Designing a nanobody against a HicB family antitoxin

The target is a HicB family antitoxin from a type II toxin-antitoxin system of an Omnitrophica bacterium. Its binding site spans strands, loops and a helical face, mixing charged and hydrophobic side chains.

Target sequence: MPNTIEIDGFEAAINYDSDLKMFRGEFLGMNGGVDFYARDSEDLEKEALLSLKVFFQMCQEDGVKPQKTD

Starting nanobody: EVQLVESGGGLVQPGGSLRLSCAASDYSSIVIFMGWYRQAPGKGREFVAAIFLSGIKYYADSVKGRFTISRDNSKNTVYLQMNSLRAEDTAVYYCAARFVFLPNSLYWGQGTQVTVSS

All structures and binding changes here are computed predictions, not laboratory measurements. Numbering runs sequentially along each chain rather than by an antibody scheme. Substitutions are always in the binder, whose recognition loops are CDR1, CDR2 and CDR3. Each design builds on the running best and is compared with it.

Problem: What does p.Phe52Met in CDR2 do to the starting nanobody?

Solution: It is predicted to stabilize the complex and is carried forward. Methionine keeps the ring's contacts with target Met22, Tyr37 and Glu47 but leaves Ala38 and Arg39. This may make room for binder Tyr58, which now hydrogen-bonds to the target Arg39 backbone.

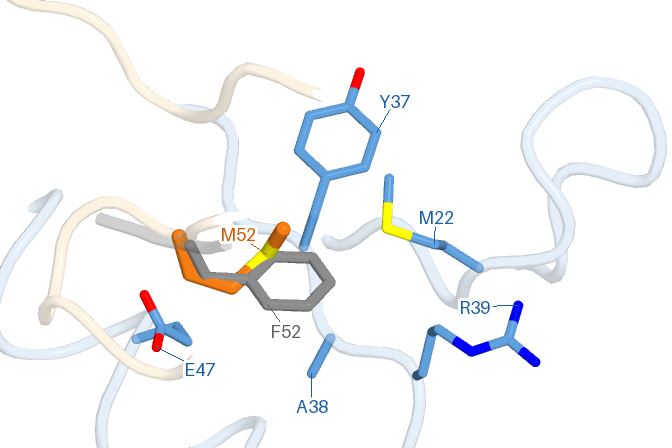
p.Phe52Met beside target Met22, Tyr37 and Arg39, with the old side chain gray, the new one orange and target residues blue. Throughout, dashed lines are the polar contacts of just the one model drawn; some don't hold up in repeat predictions, and the text doesn't count them.

Problem: How does p.Arg98Asp + p.Phe101Tyr + p.Pro103Arg in CDR3 fare?

Solution: This design is predicted to bind more tightly and becomes the running best. Arg98 paired with target Asp35 beside the like-charged Arg24, while Asp98 reverses that arrangement. The new Tyr101 hydroxyl bonds to target Asp62, and Arg103 only grazes target Gly33. No substitution can be credited alone.

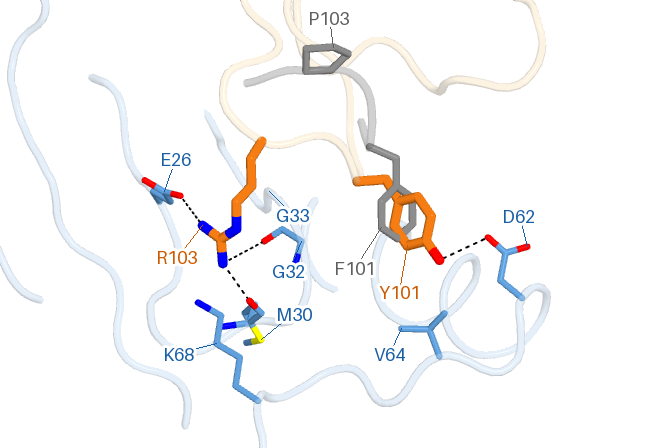
p.Phe101Tyr + p.Pro103Arg near target Gly33 and Asp62.

Problem: What follows from p.Ser54Asp + p.Tyr58Lys + p.Tyr101Met, across CDR2 and CDR3?

Solution: The set is predicted to destabilize the complex greatly. Asp54 replaces hydrogen bonds to target Glu47 with a probably repulsive charge, and Met101 cannot keep the bond to target Asp62. Salt bridges from Lys58 to target Asp40 and Asp43 do not compensate.

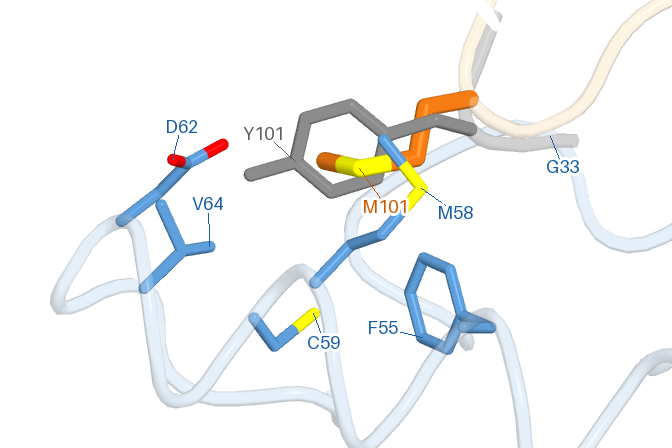
p.Tyr101Met near target Phe55, Met58 and Asp62.

Problem: What about p.Ile56Lys + p.Tyr58Asp + p.Val100Ile in the same loops?

Solution: It is predicted to be harmless, with no gain to keep. Lys56 pairs with target Asp43 and Ile100 reaches target Ser51, perhaps offsetting the hydrogen bonds lost with Tyr58.

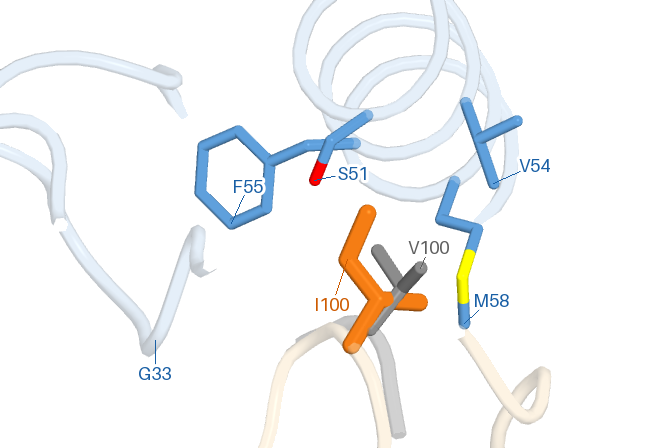
p.Val100Ile near target Ser51, Val54 and Phe55.

Problem: Does p.Ser28Arg in CDR1 matter?

Solution: Predicted binding is about the same, so the running best stands. Serine had no steady contact, whereas arginine forms salt bridges with target Glu61 and Asp62. Such pairs may barely repay the cost of shedding water.

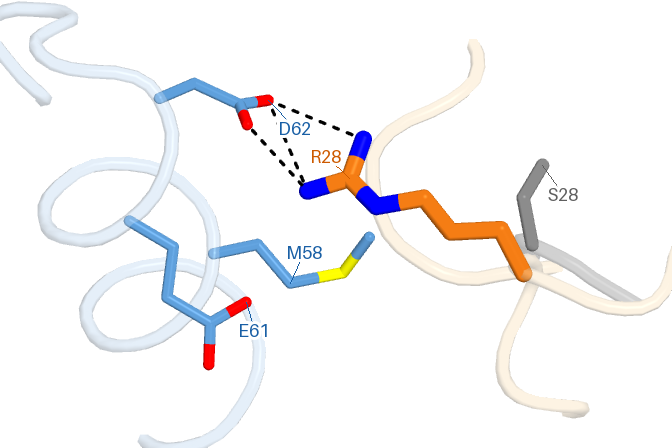
p.Ser28Arg near target Glu61 and Asp62.

Problem: How does p.Ile32Val + p.Ser54Leu + p.Asp98Trp, one in each CDR, turn out?

Solution: It is predicted to be very harmful. Leu54 lacks the hydroxyl that bonded to target Glu47, Trp98 gives up the salt bridge to target Arg24, and Val32 shifts from target Asp35 to Phe36. Bulky hydrophobic groups may suit these polar spots poorly.

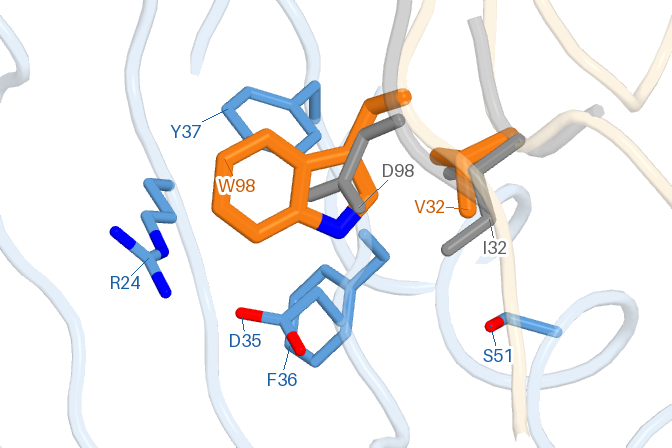
p.Asp98Trp + p.Ile32Val near target Arg24, Asp35 and Tyr37.

Problem: What happens with p.Leu53Phe + p.Tyr58Ala + p.Val100Gln in CDR2 and CDR3?

Solution: The nanobody is predicted to bind far more weakly. Previously Leu53 lay against target Leu50 and Ser51, Tyr58 bonded to target Arg39 and Asp43, and Val100 met a hydrophobic helical patch. The new design cannot be placed reliably, so its contacts offer no explanation.

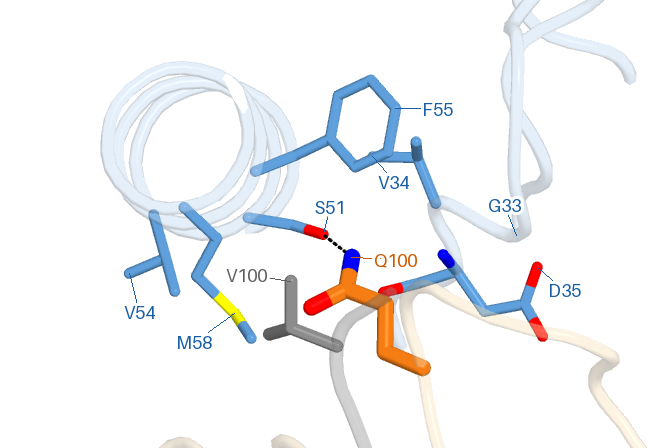
p.Val100Gln with target Val54, Phe55 and Met58.

Problem: What does p.Val100Ile in CDR3 do alone?

Solution: It is predicted to be harmless but is not kept. The extra carbon reaches target Ser51 while preserving valine's contacts with target Val54, Phe55 and Met58.

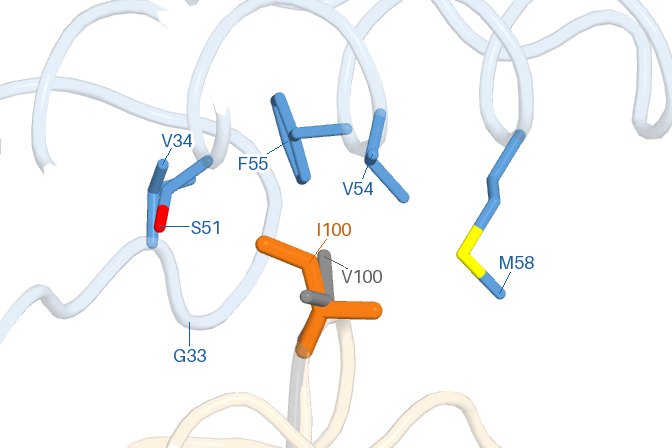
p.Val100Ile among target Ser51, Val54, Phe55 and Met58.

Problem: How does p.Leu53Lys + p.Tyr101His + p.Arg103Asn in CDR2 and CDR3 compare?

Solution: It is predicted to destabilize the complex. His101 loses tyrosine's hold on target Phe55 and Asp62, and Lys53 loses a backbone hydrogen bond to target Glu47. Either could matter, while position 103 had little contact to lose.

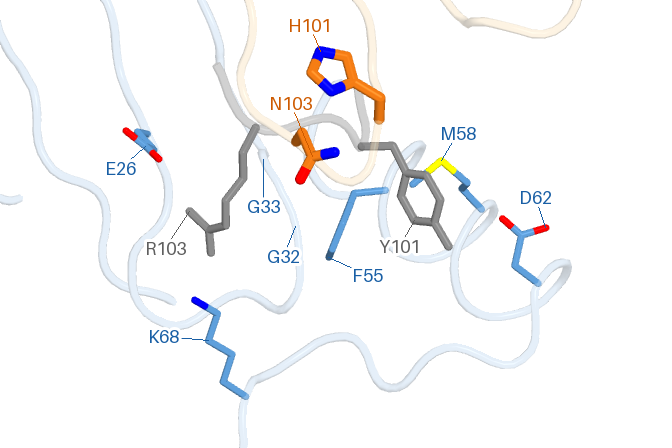
p.Tyr101His + p.Arg103Asn near target Gly33, Phe55 and Asp62.

Problem: What if p.Met52Phe restores the original CDR2 residue?

Solution: Predicted binding hardly changes, and Met52 stays. The ring regains target Ala38 and Arg39, while binder Tyr58 moves a hydrogen bond from target Arg39 to Asp40. Methionine's earlier advantage apparently depends on the surrounding sequence.

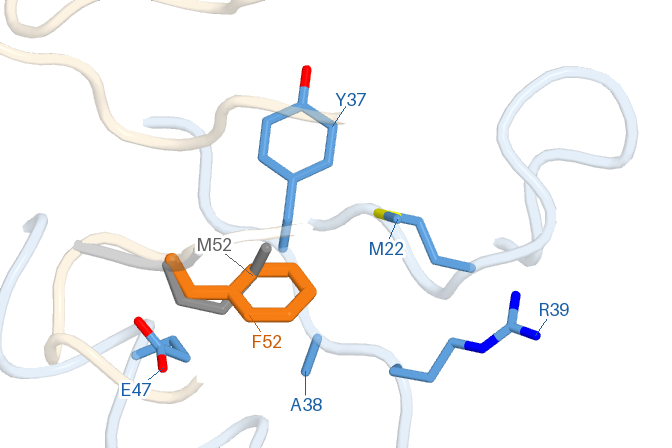
p.Met52Phe near target Tyr37, Ala38 and Arg39.

Problem: What comes of p.Ser28Arg + p.Met52Phe + p.Tyr58Asp in CDR1 and CDR2?

Solution: Together they are predicted to be helpful, and all enter the running best. Arg28 pairs with target Asp62, Phe52 reaches target Arg39, and Asp58 trades tyrosine's hydrogen bonds for a salt bridge to that same arginine. The first two were neutral alone, suggesting a role for Asp58 or for the combination.

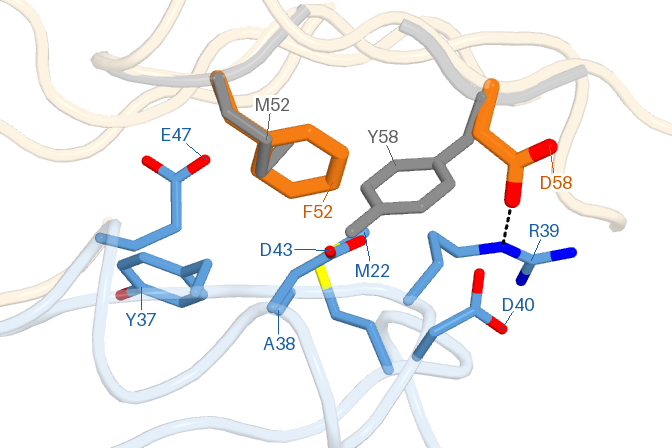
p.Met52Phe + p.Tyr58Asp near target Tyr37, Arg39 and Asp43.

Problem: What is the effect of p.Leu53Asn + p.Asp98Gln + p.Leu106Pro in CDR2 and CDR3?

Solution: Weaker binding is predicted. Asn53 loses leucine's contacts with target Glu47 and Ser51, and Gln98 loses the hydrogen bond to target Tyr37, both plausible costs. Pro106 still touches target Leu20.

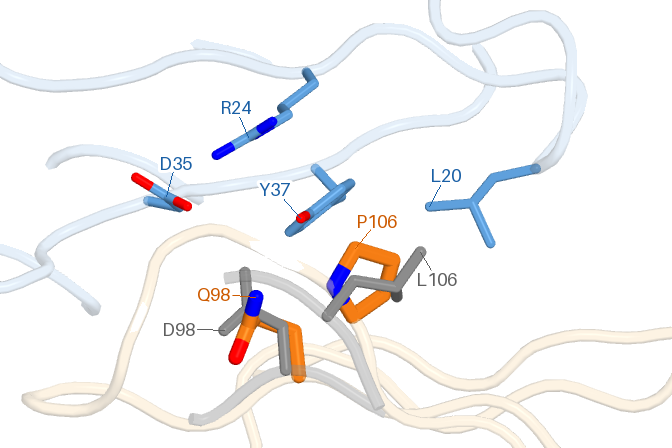
p.Asp98Gln + p.Leu106Pro near target Leu20, Arg24 and Tyr37.

Problem: How does p.Ser54Asp in CDR2 fare by itself?

Solution: It is predicted to destabilize the complex severely. Aspartate gains a salt bridge to target Lys46 but loses serine's hydrogen bonds to target Glu47, and neighboring binder Leu53 loses its bond too. Repulsion from Glu47 probably disturbs the loop.

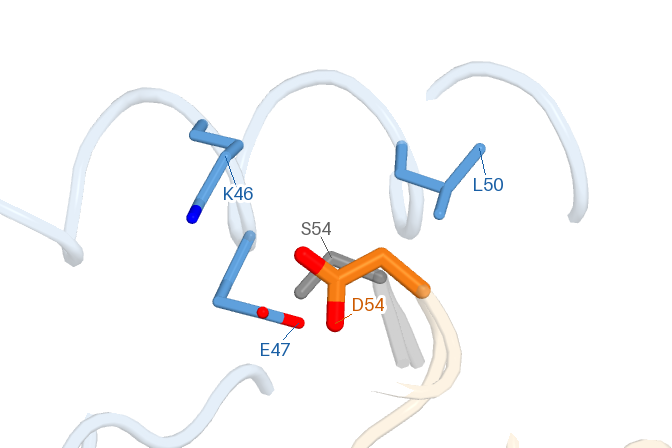
p.Ser54Asp near target Lys46, Glu47 and Leu50.

Problem: What about p.Ser29Tyr + p.Ile32Ala + p.Val100Ile in CDR1 and CDR3?

Solution: The trio is predicted to stabilize the complex and is carried forward. Tyr29 reaches target Met58 where serine had no steady partner, Ala32 keeps target Tyr37 but leaves Asp35, and Ile100 adds target Ser51. Binder Arg103 also bonds to the target Met30 backbone. Ile100 was neutral alone earlier, so the CDR1 changes may contribute.

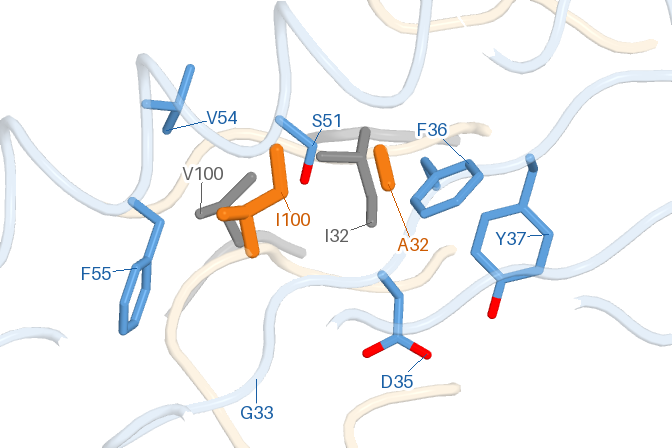
p.Val100Ile + p.Ile32Ala near target Asp35, Tyr37 and Ser51.

Problem: What does p.Asp98Gly + p.Tyr101Ser + p.Leu102Thr do in CDR3?

Solution: It is predicted to be harmful. Gly98 has no side chain to bond with target Arg24 or Tyr37, and Ser101 seems too short to reach target Cys59 and Asp62. Position 102 only brushes the target either way.

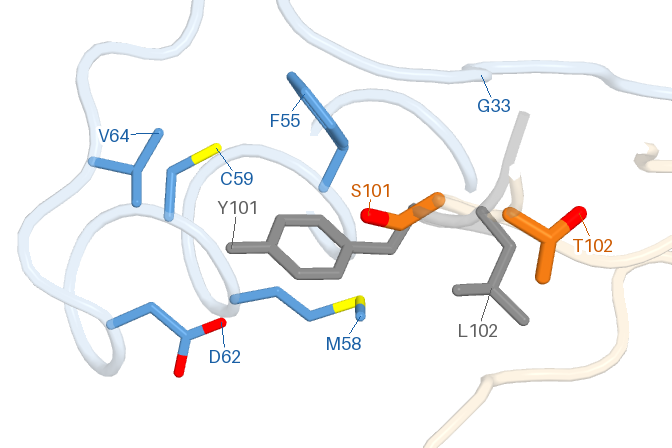
p.Tyr101Ser + p.Leu102Thr near target Gly33, Cys59 and Asp62.

Problem: How does p.Ile30Phe + p.Ile56Leu + p.Tyr101Arg, one in each CDR, compare?

Solution: This design is predicted to bind more weakly. Phe30 and Leu56 retain their respective partners, target Val54 and Asp43. Arg101 forms a salt bridge with target Asp62 but loses Cys59, hinting that charge cannot replace the ring's fit.

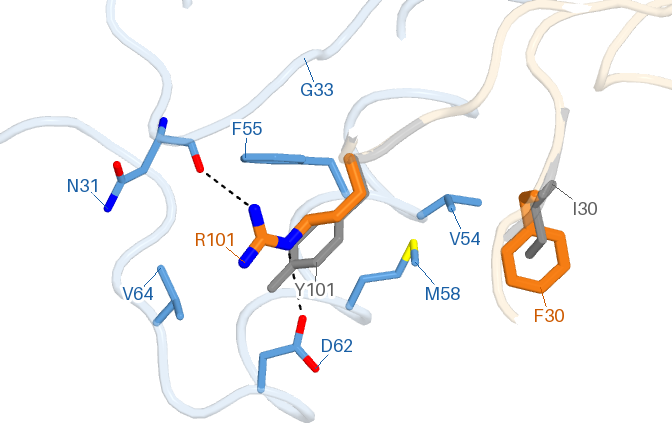
p.Tyr101Arg + p.Ile30Phe near target Val54, Phe55 and Asp62.

Problem: What results from p.Ile100Phe + p.Tyr101Arg + p.Arg103His in CDR3?

Solution: A less stable complex is predicted. Positions 100 and 101 both leave target Phe55, and His103 loses the bond to target Met30. Arg101 pairs with target Asp62 as binder Arg28 lets go, so that salt bridge may add little.

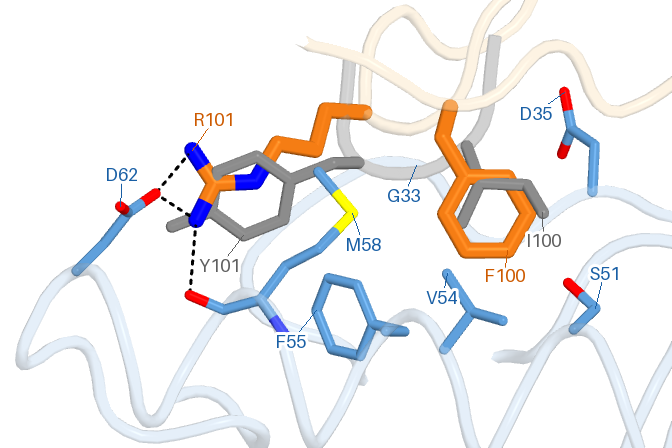
p.Tyr101Arg + p.Ile100Phe near target Phe55, Met58 and Asp62.

Problem: Does p.Leu106Val in CDR3 make a difference?

Solution: It is predicted to be harmless and is not adopted. The smaller side chain still meets target Leu20. Binder Asp98 loses its salt bridge to target Arg24, suggesting that this pair is dispensable.

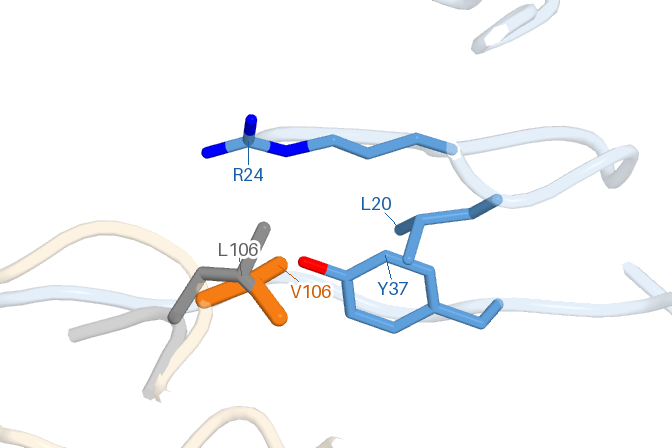
p.Leu106Val near target Leu20 and Arg24.

The best design overall is p.Ser28Arg + p.Ser29Tyr + p.Ile32Ala + p.Tyr58Asp + p.Arg98Asp + p.Val100Ile + p.Phe101Tyr + p.Pro103Arg, with position 52 back at phenylalanine. It has a confidently modeled interface and is predicted to bind far more tightly than the start.

Final sequence: EVQLVESGGGLVQPGGSLRLSCAASDYRYIVAFMGWYRQAPGKGREFVAAIFLSGIKDYADSVKGRFTISRDNSKNTVYLQMNSLRAEDTAVYYCAADFIYLRNSLYWGQGTQVTVSS

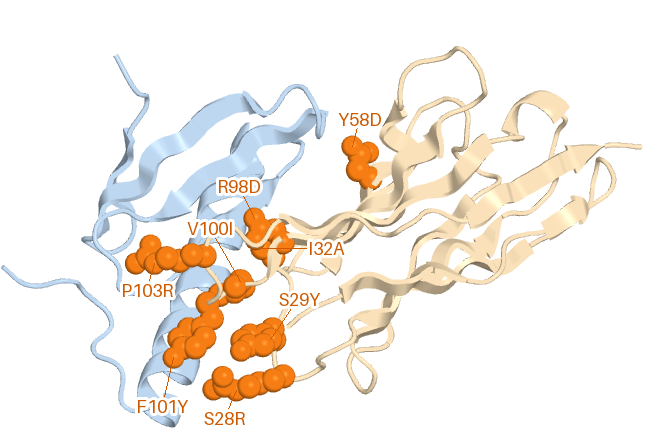
The final complex, with the target pale blue, the binder pale orange and side chains that differ from the start as orange spheres.

Along the target's helical face, the predictions favor a small, neutral hydrogen-bond donor, binder Ser54, facing target Glu47, with binder Leu53 alongside. They favor valine or isoleucine at binder position 100 against target Val54 and Phe55, and tyrosine at 101 to combine ring packing with a bond to target Asp62. Binder Arg28 and Tyr29 extend coverage over target Met58, though they helped only in combinations.

Across the strands and loops, the favored binder has phenylalanine or methionine at 52, Asp58 by target Arg39, and Asp98 bonded to target Tyr37. Binder Phe33, Tyr37 and Trp108, never varied, surround target Leu20 together with leucine or valine at 106.

The clearest thing to avoid is aspartate at binder position 54. Designs replacing binder Leu53, Asp98 or Tyr101 also fare worse, although always with other substitutions present. A new salt bridge does not by itself ensure tighter predicted binding, especially if it costs existing hydrogen bonds or packing.